User: The target is a nitroreductase family deazaflavin-dependent oxidoreductase from Frankiaceae, possibly just one domain of it.

Target: MRLTTKIDPRSPDFDRKGFNRALITEYRANNGTLTTTLPEAALLLLTTVGTRSGRPHTTPLGYILDGSPDRIVVFASNLASAAHPDWYRNLVANPRVTVELGADRFDAAASTTAGPERERLYQALIDEIPSIRDHQGQTSREIPVVLLRAVR

Starting binder: QESDAGYLSYEEFKEKVEELMERFKGNEDVRRFIKRELEIFEKQSPNYKYSYKAFLRSLFFALQ

Here is the predicted structure of the unmutated complex.
């Protein structure tokens, strides 16, 4: 039986959660390759522990690598809004996270970068994704630059 | 060397962005952000050639 990953259009308030669920389902079924939900996207799945629920919450994220596949950089933008995304709040409370990258699944230690390390990684993000500067410019919140260090 | 293989014409690119917009028709915050991202991306794209892969990469850094 073939499973479809299309988002259910019956939801009157179709939102990011429904889209993310369909994307995660396809990502896992295809070893990180997306052909239906969002072809050509290069993403990872980040699983954090919910601060209120204590349950795992998985979020697809864009990323870059910092010289090694064991050093992964993500950006806690949340549409460049004034509020941190929940996945960021979760990893601040519990920095032990799980990463799925392609067919690979591993634990990582998450940290919010600051000072010279943040400056270097923020510039690396802009070098690869120039619009990151515009995203930061859309909010007075300093958007966290998060480093995920693989624990293998 | 992804020469021209990953680039679309402006019309093809806009069609793919419109399809993406339709998947979020219940979420005006996301739709507004996609429109803003499109404006940023069009300003940065040389010679009217457009990479949808690069656009999605940029968008997904912000979307979550």
């Amino acid at each position: 039986m073939r499973l479809t990953t299309k988002i259910d259009p019956r939801s009157p308030d179709f939102d990011r959660k429904g889209f993310n669920r369909a994307l995660i389902t396809e990502y896992r079924a295809n070893n990180g390759t997306l052909t239906t939900t969002l072809p050509e996207a290069a993403l990872l799945l980040l699983t954090t522990v919910g601060t209120r629920s204590g349950r795992p919450h998985t979020t697809p994220l864009g990323y870059i690598l910092d010289g090694s596949p064991d050093r992964i950089v993500v950006f806690a933008s949340n549409l460049a809004s004034a509020a941190h995304p929940d996945w960021y709040r979760n990893l601040v409370a519990n920095p032990r996270v799980t990463v799925e990258l392609g067919a690979d699944r591993f634990d990582a230690a998450a940290s919010t970068t600051a000072g010279p390390e943040r400056e270097r990684l923020y510039q690396a993000l802009i070098d690869e994704i120039p619009s990151i500067r515009d995203h930061q410019g859309q909010t007075s919140r300093e958007i966290p630059v998060v480093l995920l260090r693989a624990v293998r | 060397q992804e020469s021209d293989a990953g680039y679309l014409s402006y019309e093809e690119f806009k069609e793919k962005v419109e399809e993406l917009m339709e998947r979020f028709k219940g979420n005006e915050d996301v739709r507004r952000f996609i429109k803003r991202e499109l404006e940023i991306f069009e300003k940065q794209s040389p010679n009217y050639k457009y990479s949808y892969k690069a656009f999605l990469r940029s968008l997904f850094f912000a979307l979550q």

How does this 64-residue minibinder sit?

Advisor: All structures and outcomes here are computed predictions, not experimental measurements. Helix 3 reaches furthest into the site: its F61 fills a pocket lined by target G62, Y63, F75, L125, I129 and I132, while its F60 lies against target F19, L23, L38 and L43. The binder's terminal Q64 hydrogen-bonds to target N20 and W87. Helix 2 runs past target S131, H135 and Q138, and helix 1 meets target F19 and T37.

User: With that as the baseline, what do E37D and L63K do?

Advisor: The mutant is predicted to bind worse. On helix 2, the shorter D37 loses E37's hydrogen bonds to target S131 and H135. On helix 3, K63 gives up L63's contact with target R16, perhaps because both are positive.

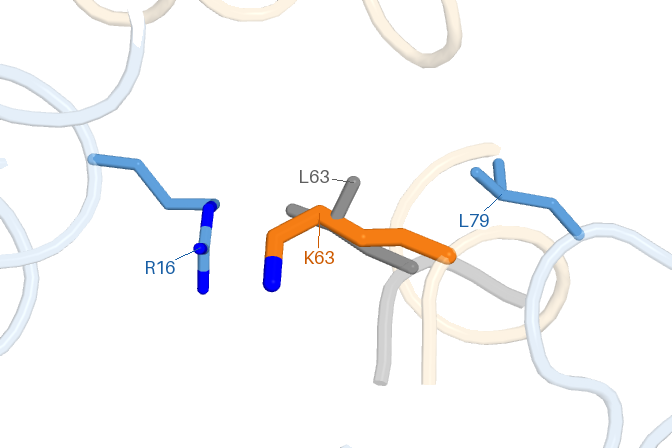
L63K near target R16 and L79, with the old side chain gray, the new one orange and target residues blue. Each close-up shows one of several predicted models, with close polar atoms joined by dashes; the description keeps to bonds found in a majority of the models.

User: What about L56H and R57A in helix 3?

Advisor: Predicted binding is greatly reduced, and no reliable pose emerges. L56 covered target L38, while R57 paired with target E128 and hydrogen-bonded to the target's Y63 backbone. Histidine is more polar than leucine, and alanine cannot replace arginine's bonds, so either could be responsible.

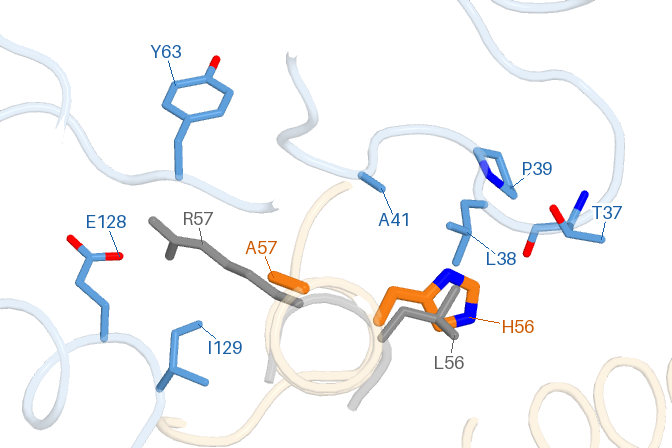
L56H and R57A with target L38, Y63, E128 and I129.

User: And E37Q, I40N, F61M and Q64I?

Advisor: These are predicted to be very harmful, again without a dependable pose. They remove the pocket's aromatic ring, the terminal amide and helix 2's hydrophobic contact with target S131 and D134, so blame cannot be separated.

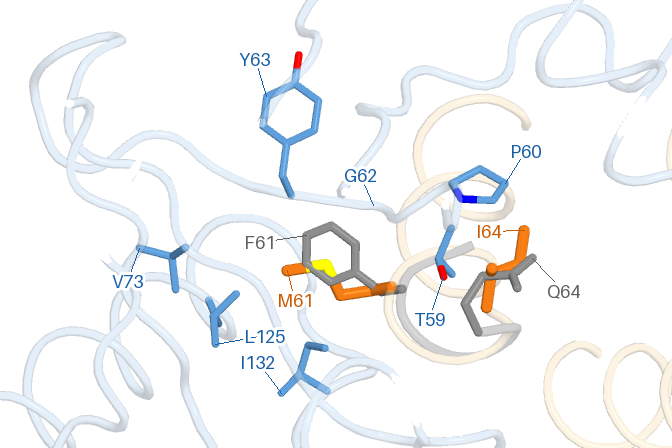
F61M and Q64I with target P60, G62, Y63 and I132.

User: How do R23K, F61L and Q64N fare?

Advisor: The mutant is less likely to bind, by the model. L61 stays in the pocket but misses target Y63 and F75, suggesting that leucine underfills it. N64 keeps the bonds to target N20 and W87 but leaves target L61, and K23 on helix 1 leaves target F19.

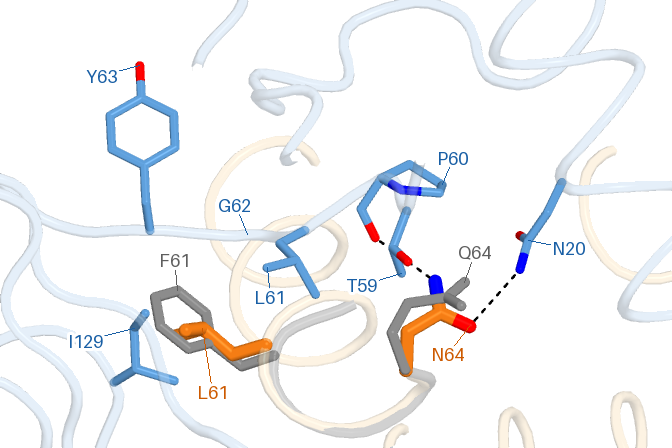
F61L and Q64N with target N20, P60, G62 and I129.

User: What happens with R36Q, I40Y and F61W?

Advisor: Predicted binding is reduced. W61 keeps the pocket contacts and adds hydrogen bonds, but the binder shifts, possibly to accommodate the larger rings. On helix 2, Y40 takes over the bond to target Q138 as Q36 moves to target T5.

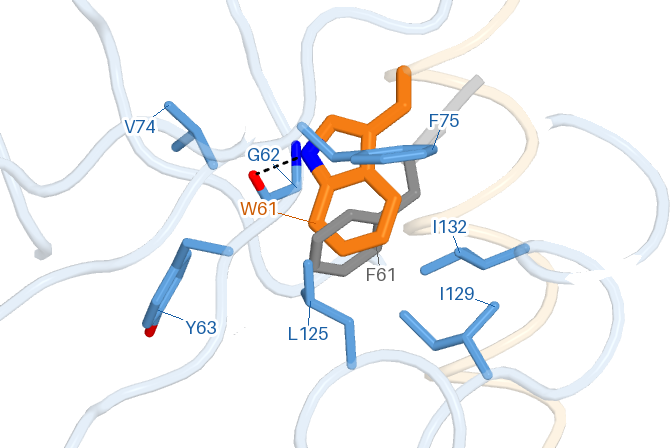
F61W with target G62, Y63, F75, L125, I129 and I132.

User: And N27D with D29E?

Advisor: This pair is predicted to be helpful and becomes the baseline. Both positions, in the loop and at the start of helix 2, previously only grazed the target. Now each forms a salt bridge with target R16, and the longer E29 also rests on target L79. That charge pairing plausibly outweighs binder L63's lost contact with the same arginine.

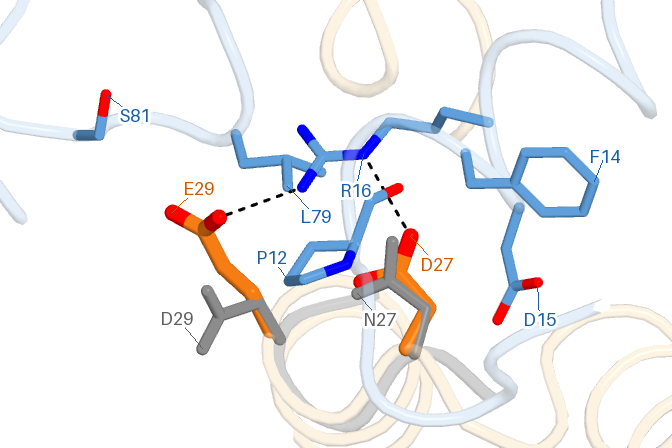
N27D and D29E with target F14, R16 and L79.

User: What do D27W and S58N do?

Advisor: The mutant is predicted to bind worse. W27 lies against target F14 and R16 but cannot form a salt bridge. On helix 3, N58 touches target I129 and loses serine's hydrogen bond to target S131. The added packing apparently does not compensate.

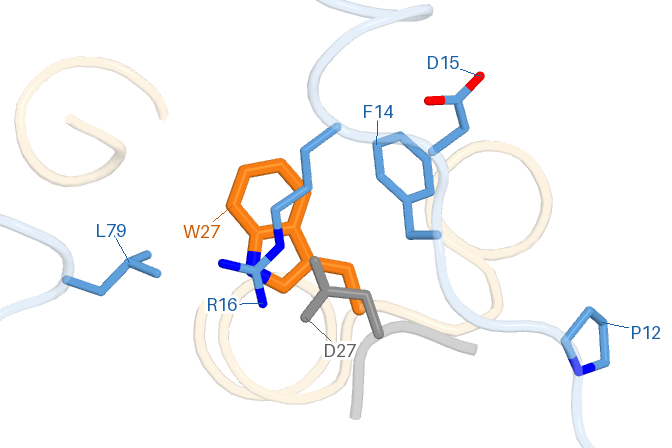
D27W with target F14, D15 and R16.

User: How about F41S and Q64S?

Advisor: They are predicted to be very harmful. Serine seems too short to maintain Q64's bonds to target N20 and W87. F41 scarcely met the target, though removing its ring could destabilize the binder around helix 2.

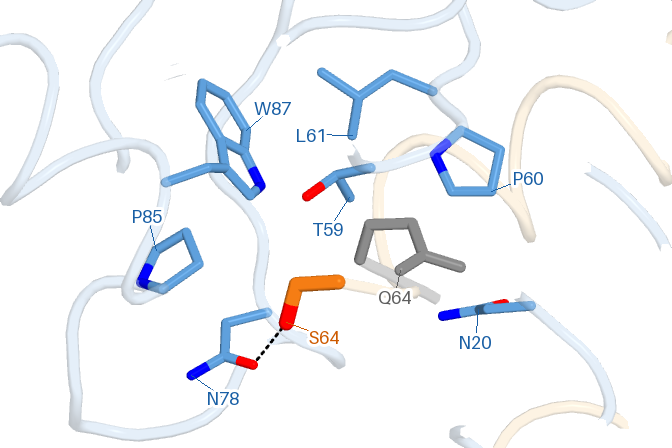
Q64S with target N20, T59, N78 and W87.

User: And F60W with F61K?

Advisor: By the model, this mutant is far less likely to bind, and it has no trustworthy pose. Lysine would bury a charge in the hydrophobic pocket, while tryptophan may crowd the patch around target L38 and L43.

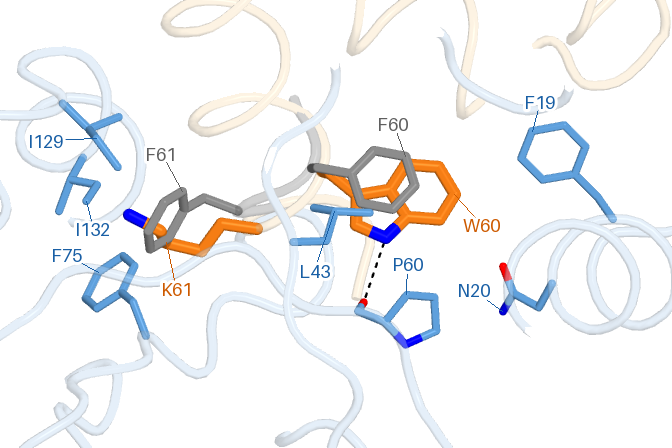
F60W and F61K with target F19, L43, F75 and I132.

User: What follows from R23K, F33A and F60P?

Advisor: Predicted binding is reduced. Of F60's partners, P60 keeps only target L43, and proline may also distort helix 3. On helix 2, A33 gives up most of the ring's contact with target L79, A80 and H135. K23 still bonds to the target backbone.

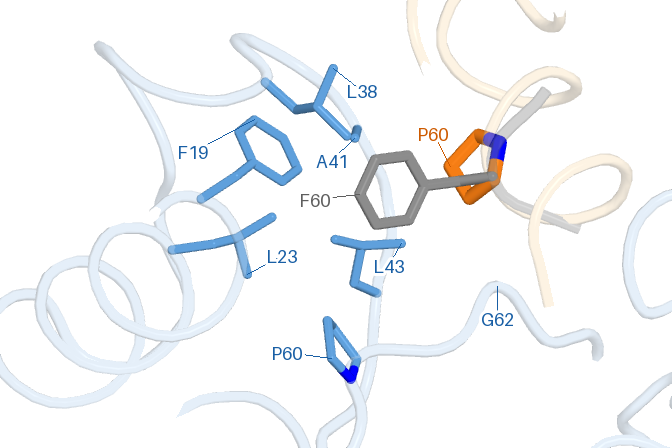
F60P with target F19, L23, L38 and L43.

User: What about E29K, F33Y and A62V?

Advisor: The mutant is predicted to bind much worse. K29 replaces a salt bridge with a positive charge near target R16. Y33 adds hydrogen bonds to target L79 and Q138, but binder R36 loses its bond to the latter. V62 keeps its backbone bond to target L79, though its bulk may fit poorly beside target S77.

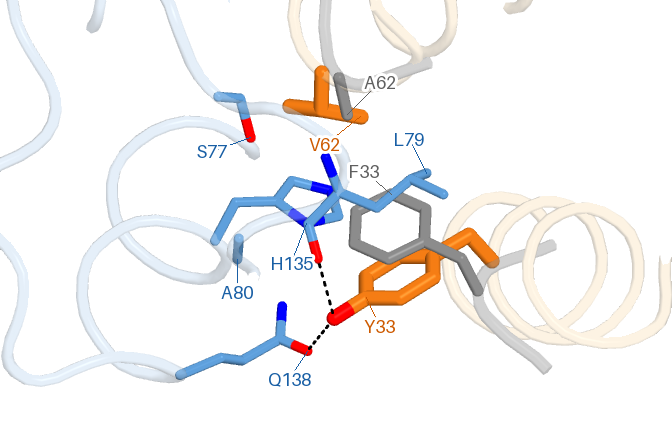
F33Y and A62V with target S77, L79, H135 and Q138.

User: And F24Y, D27E, R36S and F61Y?

Advisor: Predicted binding is sharply reduced. Y24 and Y61 gain hydrogen bonds to the target backbone, but the pose shifts, both salt bridges to target R16 disappear, and S36 no longer reaches target Q138. The new hydroxyls apparently cannot offset those losses.

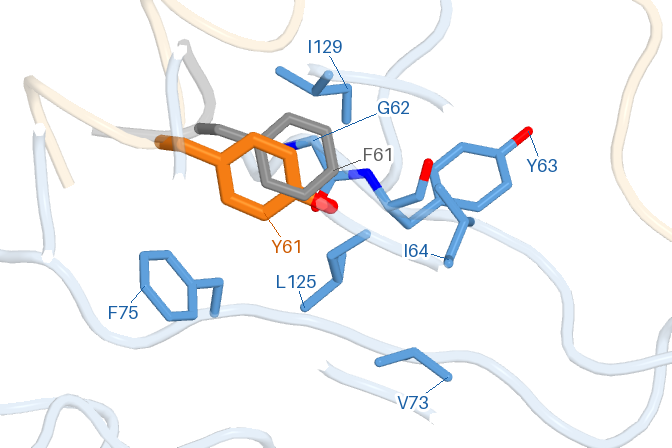
F61Y with target G62, Y63, F75 and I129.

User: How do D27E, E37I, S58T and L63I fare?

Advisor: Together they are predicted to be very harmful. E27 loses target R16 despite keeping its charge, suggesting that length matters. I37 and T58 lose the hydrogen bonds to target S131, and I37 also the one to target H135. I63 does gain packing against target L79.

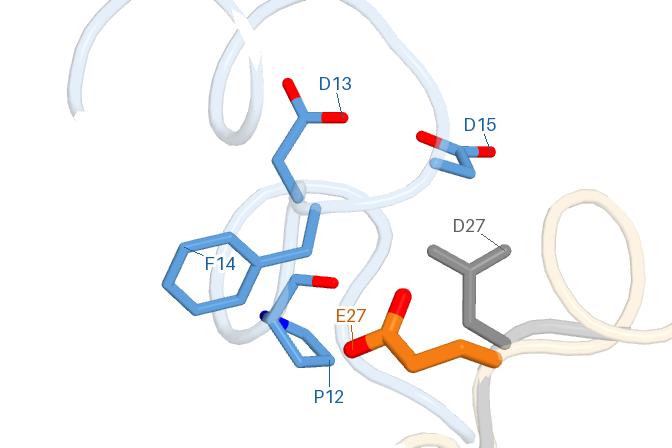
D27E with target P12, D13, F14 and D15, the old binder overlaid on the new pose.

User: What do F33V, F61Y and Q64R do?

Advisor: The mutant is much less likely to bind, by the model. V33 retains only target L79, and R64 leaves target T59 and P60 while keeping its bonds to target N20 and W87. Y61 stays in the pocket and adds hydrogen bonds. Burying its hydroxyl may be costly, but the contacts don't explain so large a drop.

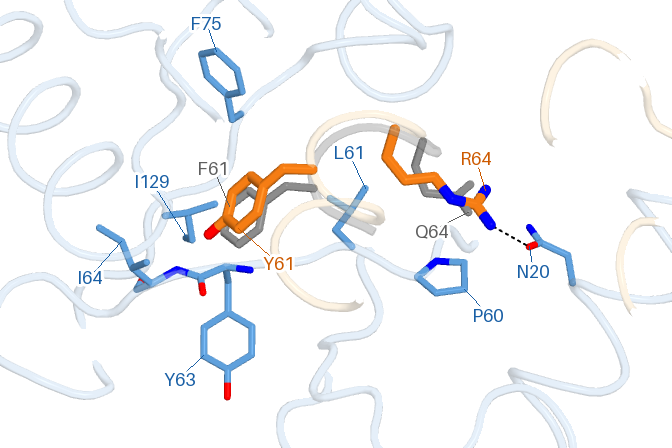
F61Y and Q64R with target N20, L61, Y63 and F75.

User: And E37F, F61D and L63Y?

Advisor: Predicted binding is greatly reduced. D61, short and charged, hardly engages the hydrophobic pocket, and F37 loses target S131 and H135. The binder shifts, and Y63 lies against target R16 while both salt bridges to that arginine vanish.

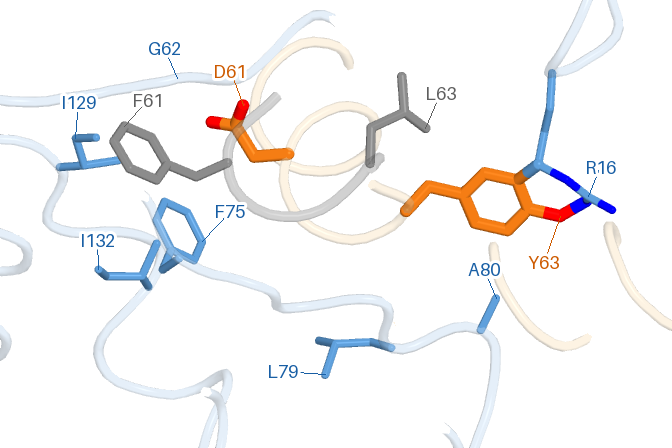
F61D and L63Y with target R16, G62, F75 and L79.

User: What about K25R and E29Q?

Advisor: They are predicted to be harmless but no help, so the baseline stays. Both salt bridges to target R16 go, yet binder L63 regains that arginine, Q29 still touches target L79, and the backbone of R25 in the loop bonds to target D15. The salt bridges therefore seem replaceable.

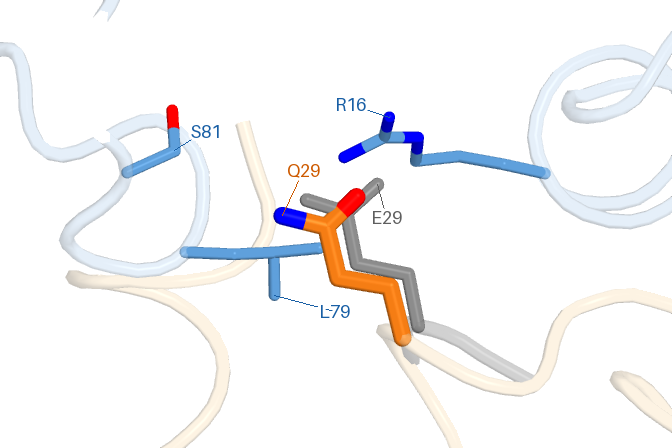
E29Q with target R16, L79 and S81.

User: What happens with R23I, V30Y and L56I?

Advisor: Predicted binding is improved, and this mutant becomes the baseline. I23 trades contacts with target T36 and T37 for hydrophobic packing on target F14. On helix 2, Y30 extends valine's contact with target R16 to target F14 and L79, while I56 covers target A41 as well as L38. Broader nonpolar coverage is a plausible cause, though no mutation is isolated.

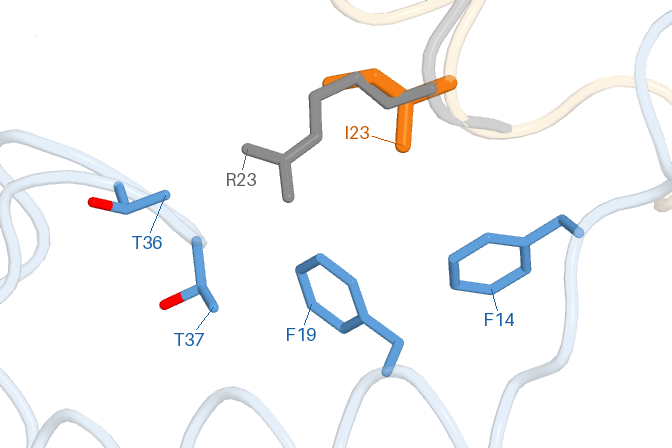
R23I with target F14, F19, T36 and T37.

User: And L38A, F60M, F61P and Q64N?

Advisor: The mutant is predicted to bind far worse. On helix 2, A38 loses contact with target M1 and L3. P61 leaves target Y63, L125 and I129, M60 moves toward target I129, and N64 loses target N20 as the pose shifts. Proline probably suits neither the pocket nor the helix.

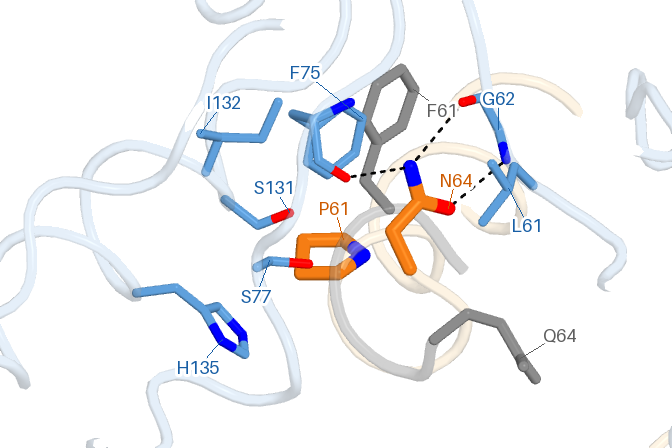
F61P and Q64N with target L61, F75, S77 and I132.

User: What do E19K, F33A, F60M and L63I do?

Advisor: This mutant is predicted to bind better and becomes the baseline. Flexible M60 keeps target L38 and L43, and I63 settles against target L79, which A33 now only brushes. K19 has no lasting target contact, but nearby on helix 1, K16 pairs with target E40 and F24 gains target F19 and L38. F33A, F60M and L63I each appeared in earlier mutants with reduced predicted binding, so their companions or the baseline evidently matter.

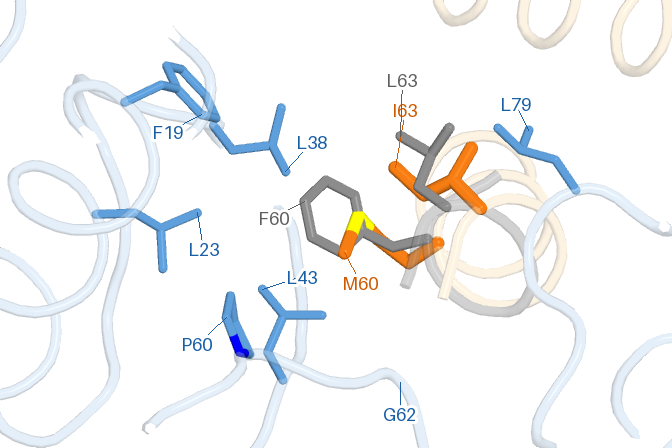
F60M and L63I with target L38, L43 and L79.

User: Which design is best overall?

Advisor: That last mutant, which is predicted to bind far better than the start and has a confidently modelled interface. It carries E19K, R23I, N27D, D29E, V30Y, F33A, L56I, F60M and L63I.

Final binder: QESDAGYLSYEEFKEKVEKLMEIFKGDEEYRRAIKRELEIFEKQSPNYKYSYKAFIRSLMFAIQ

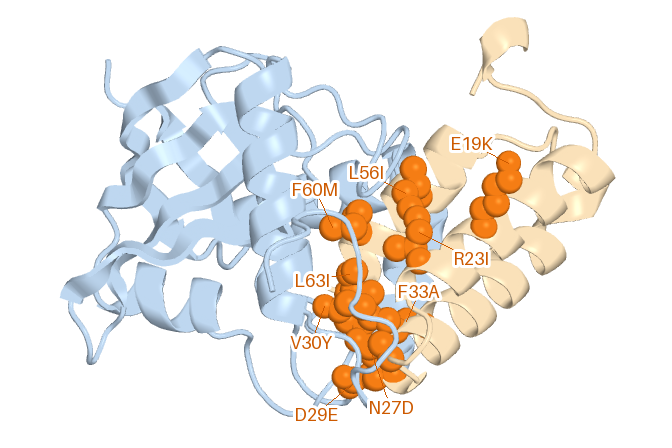
The final complex, with the target pale blue, the binder pale orange and side chains that differ from the start as orange spheres.

User: What does this target want from a binder?

Advisor: The predictions favor phenylalanine at binder position 61, in the pocket around target F75, L125, I129 and I132. Every mutant replacing it is predicted to bind worse, although each also carries other mutations. With the same caveat, they favor keeping binder Q64 near target W87, E37 bonded to target S131 and H135, and R57 paired with target E128.

Around that core, they favor hydrophobic side chains at binder positions 23 and 24 over target F14 and F19, at 56 and 60 over target L38, A41 and L43, and at 63 against target L79. Target R16 suits binder D27, E29 and Y30, though its salt bridges appear negotiable.

They disfavor charge in the pocket, proline at binder positions 60 and 61, lysine near target R16, and side chains too short to keep the hydrogen bonds at positions 37 and 64. Extra hydrogen bonds are no guarantee of better predicted binding, especially when the pose shifts.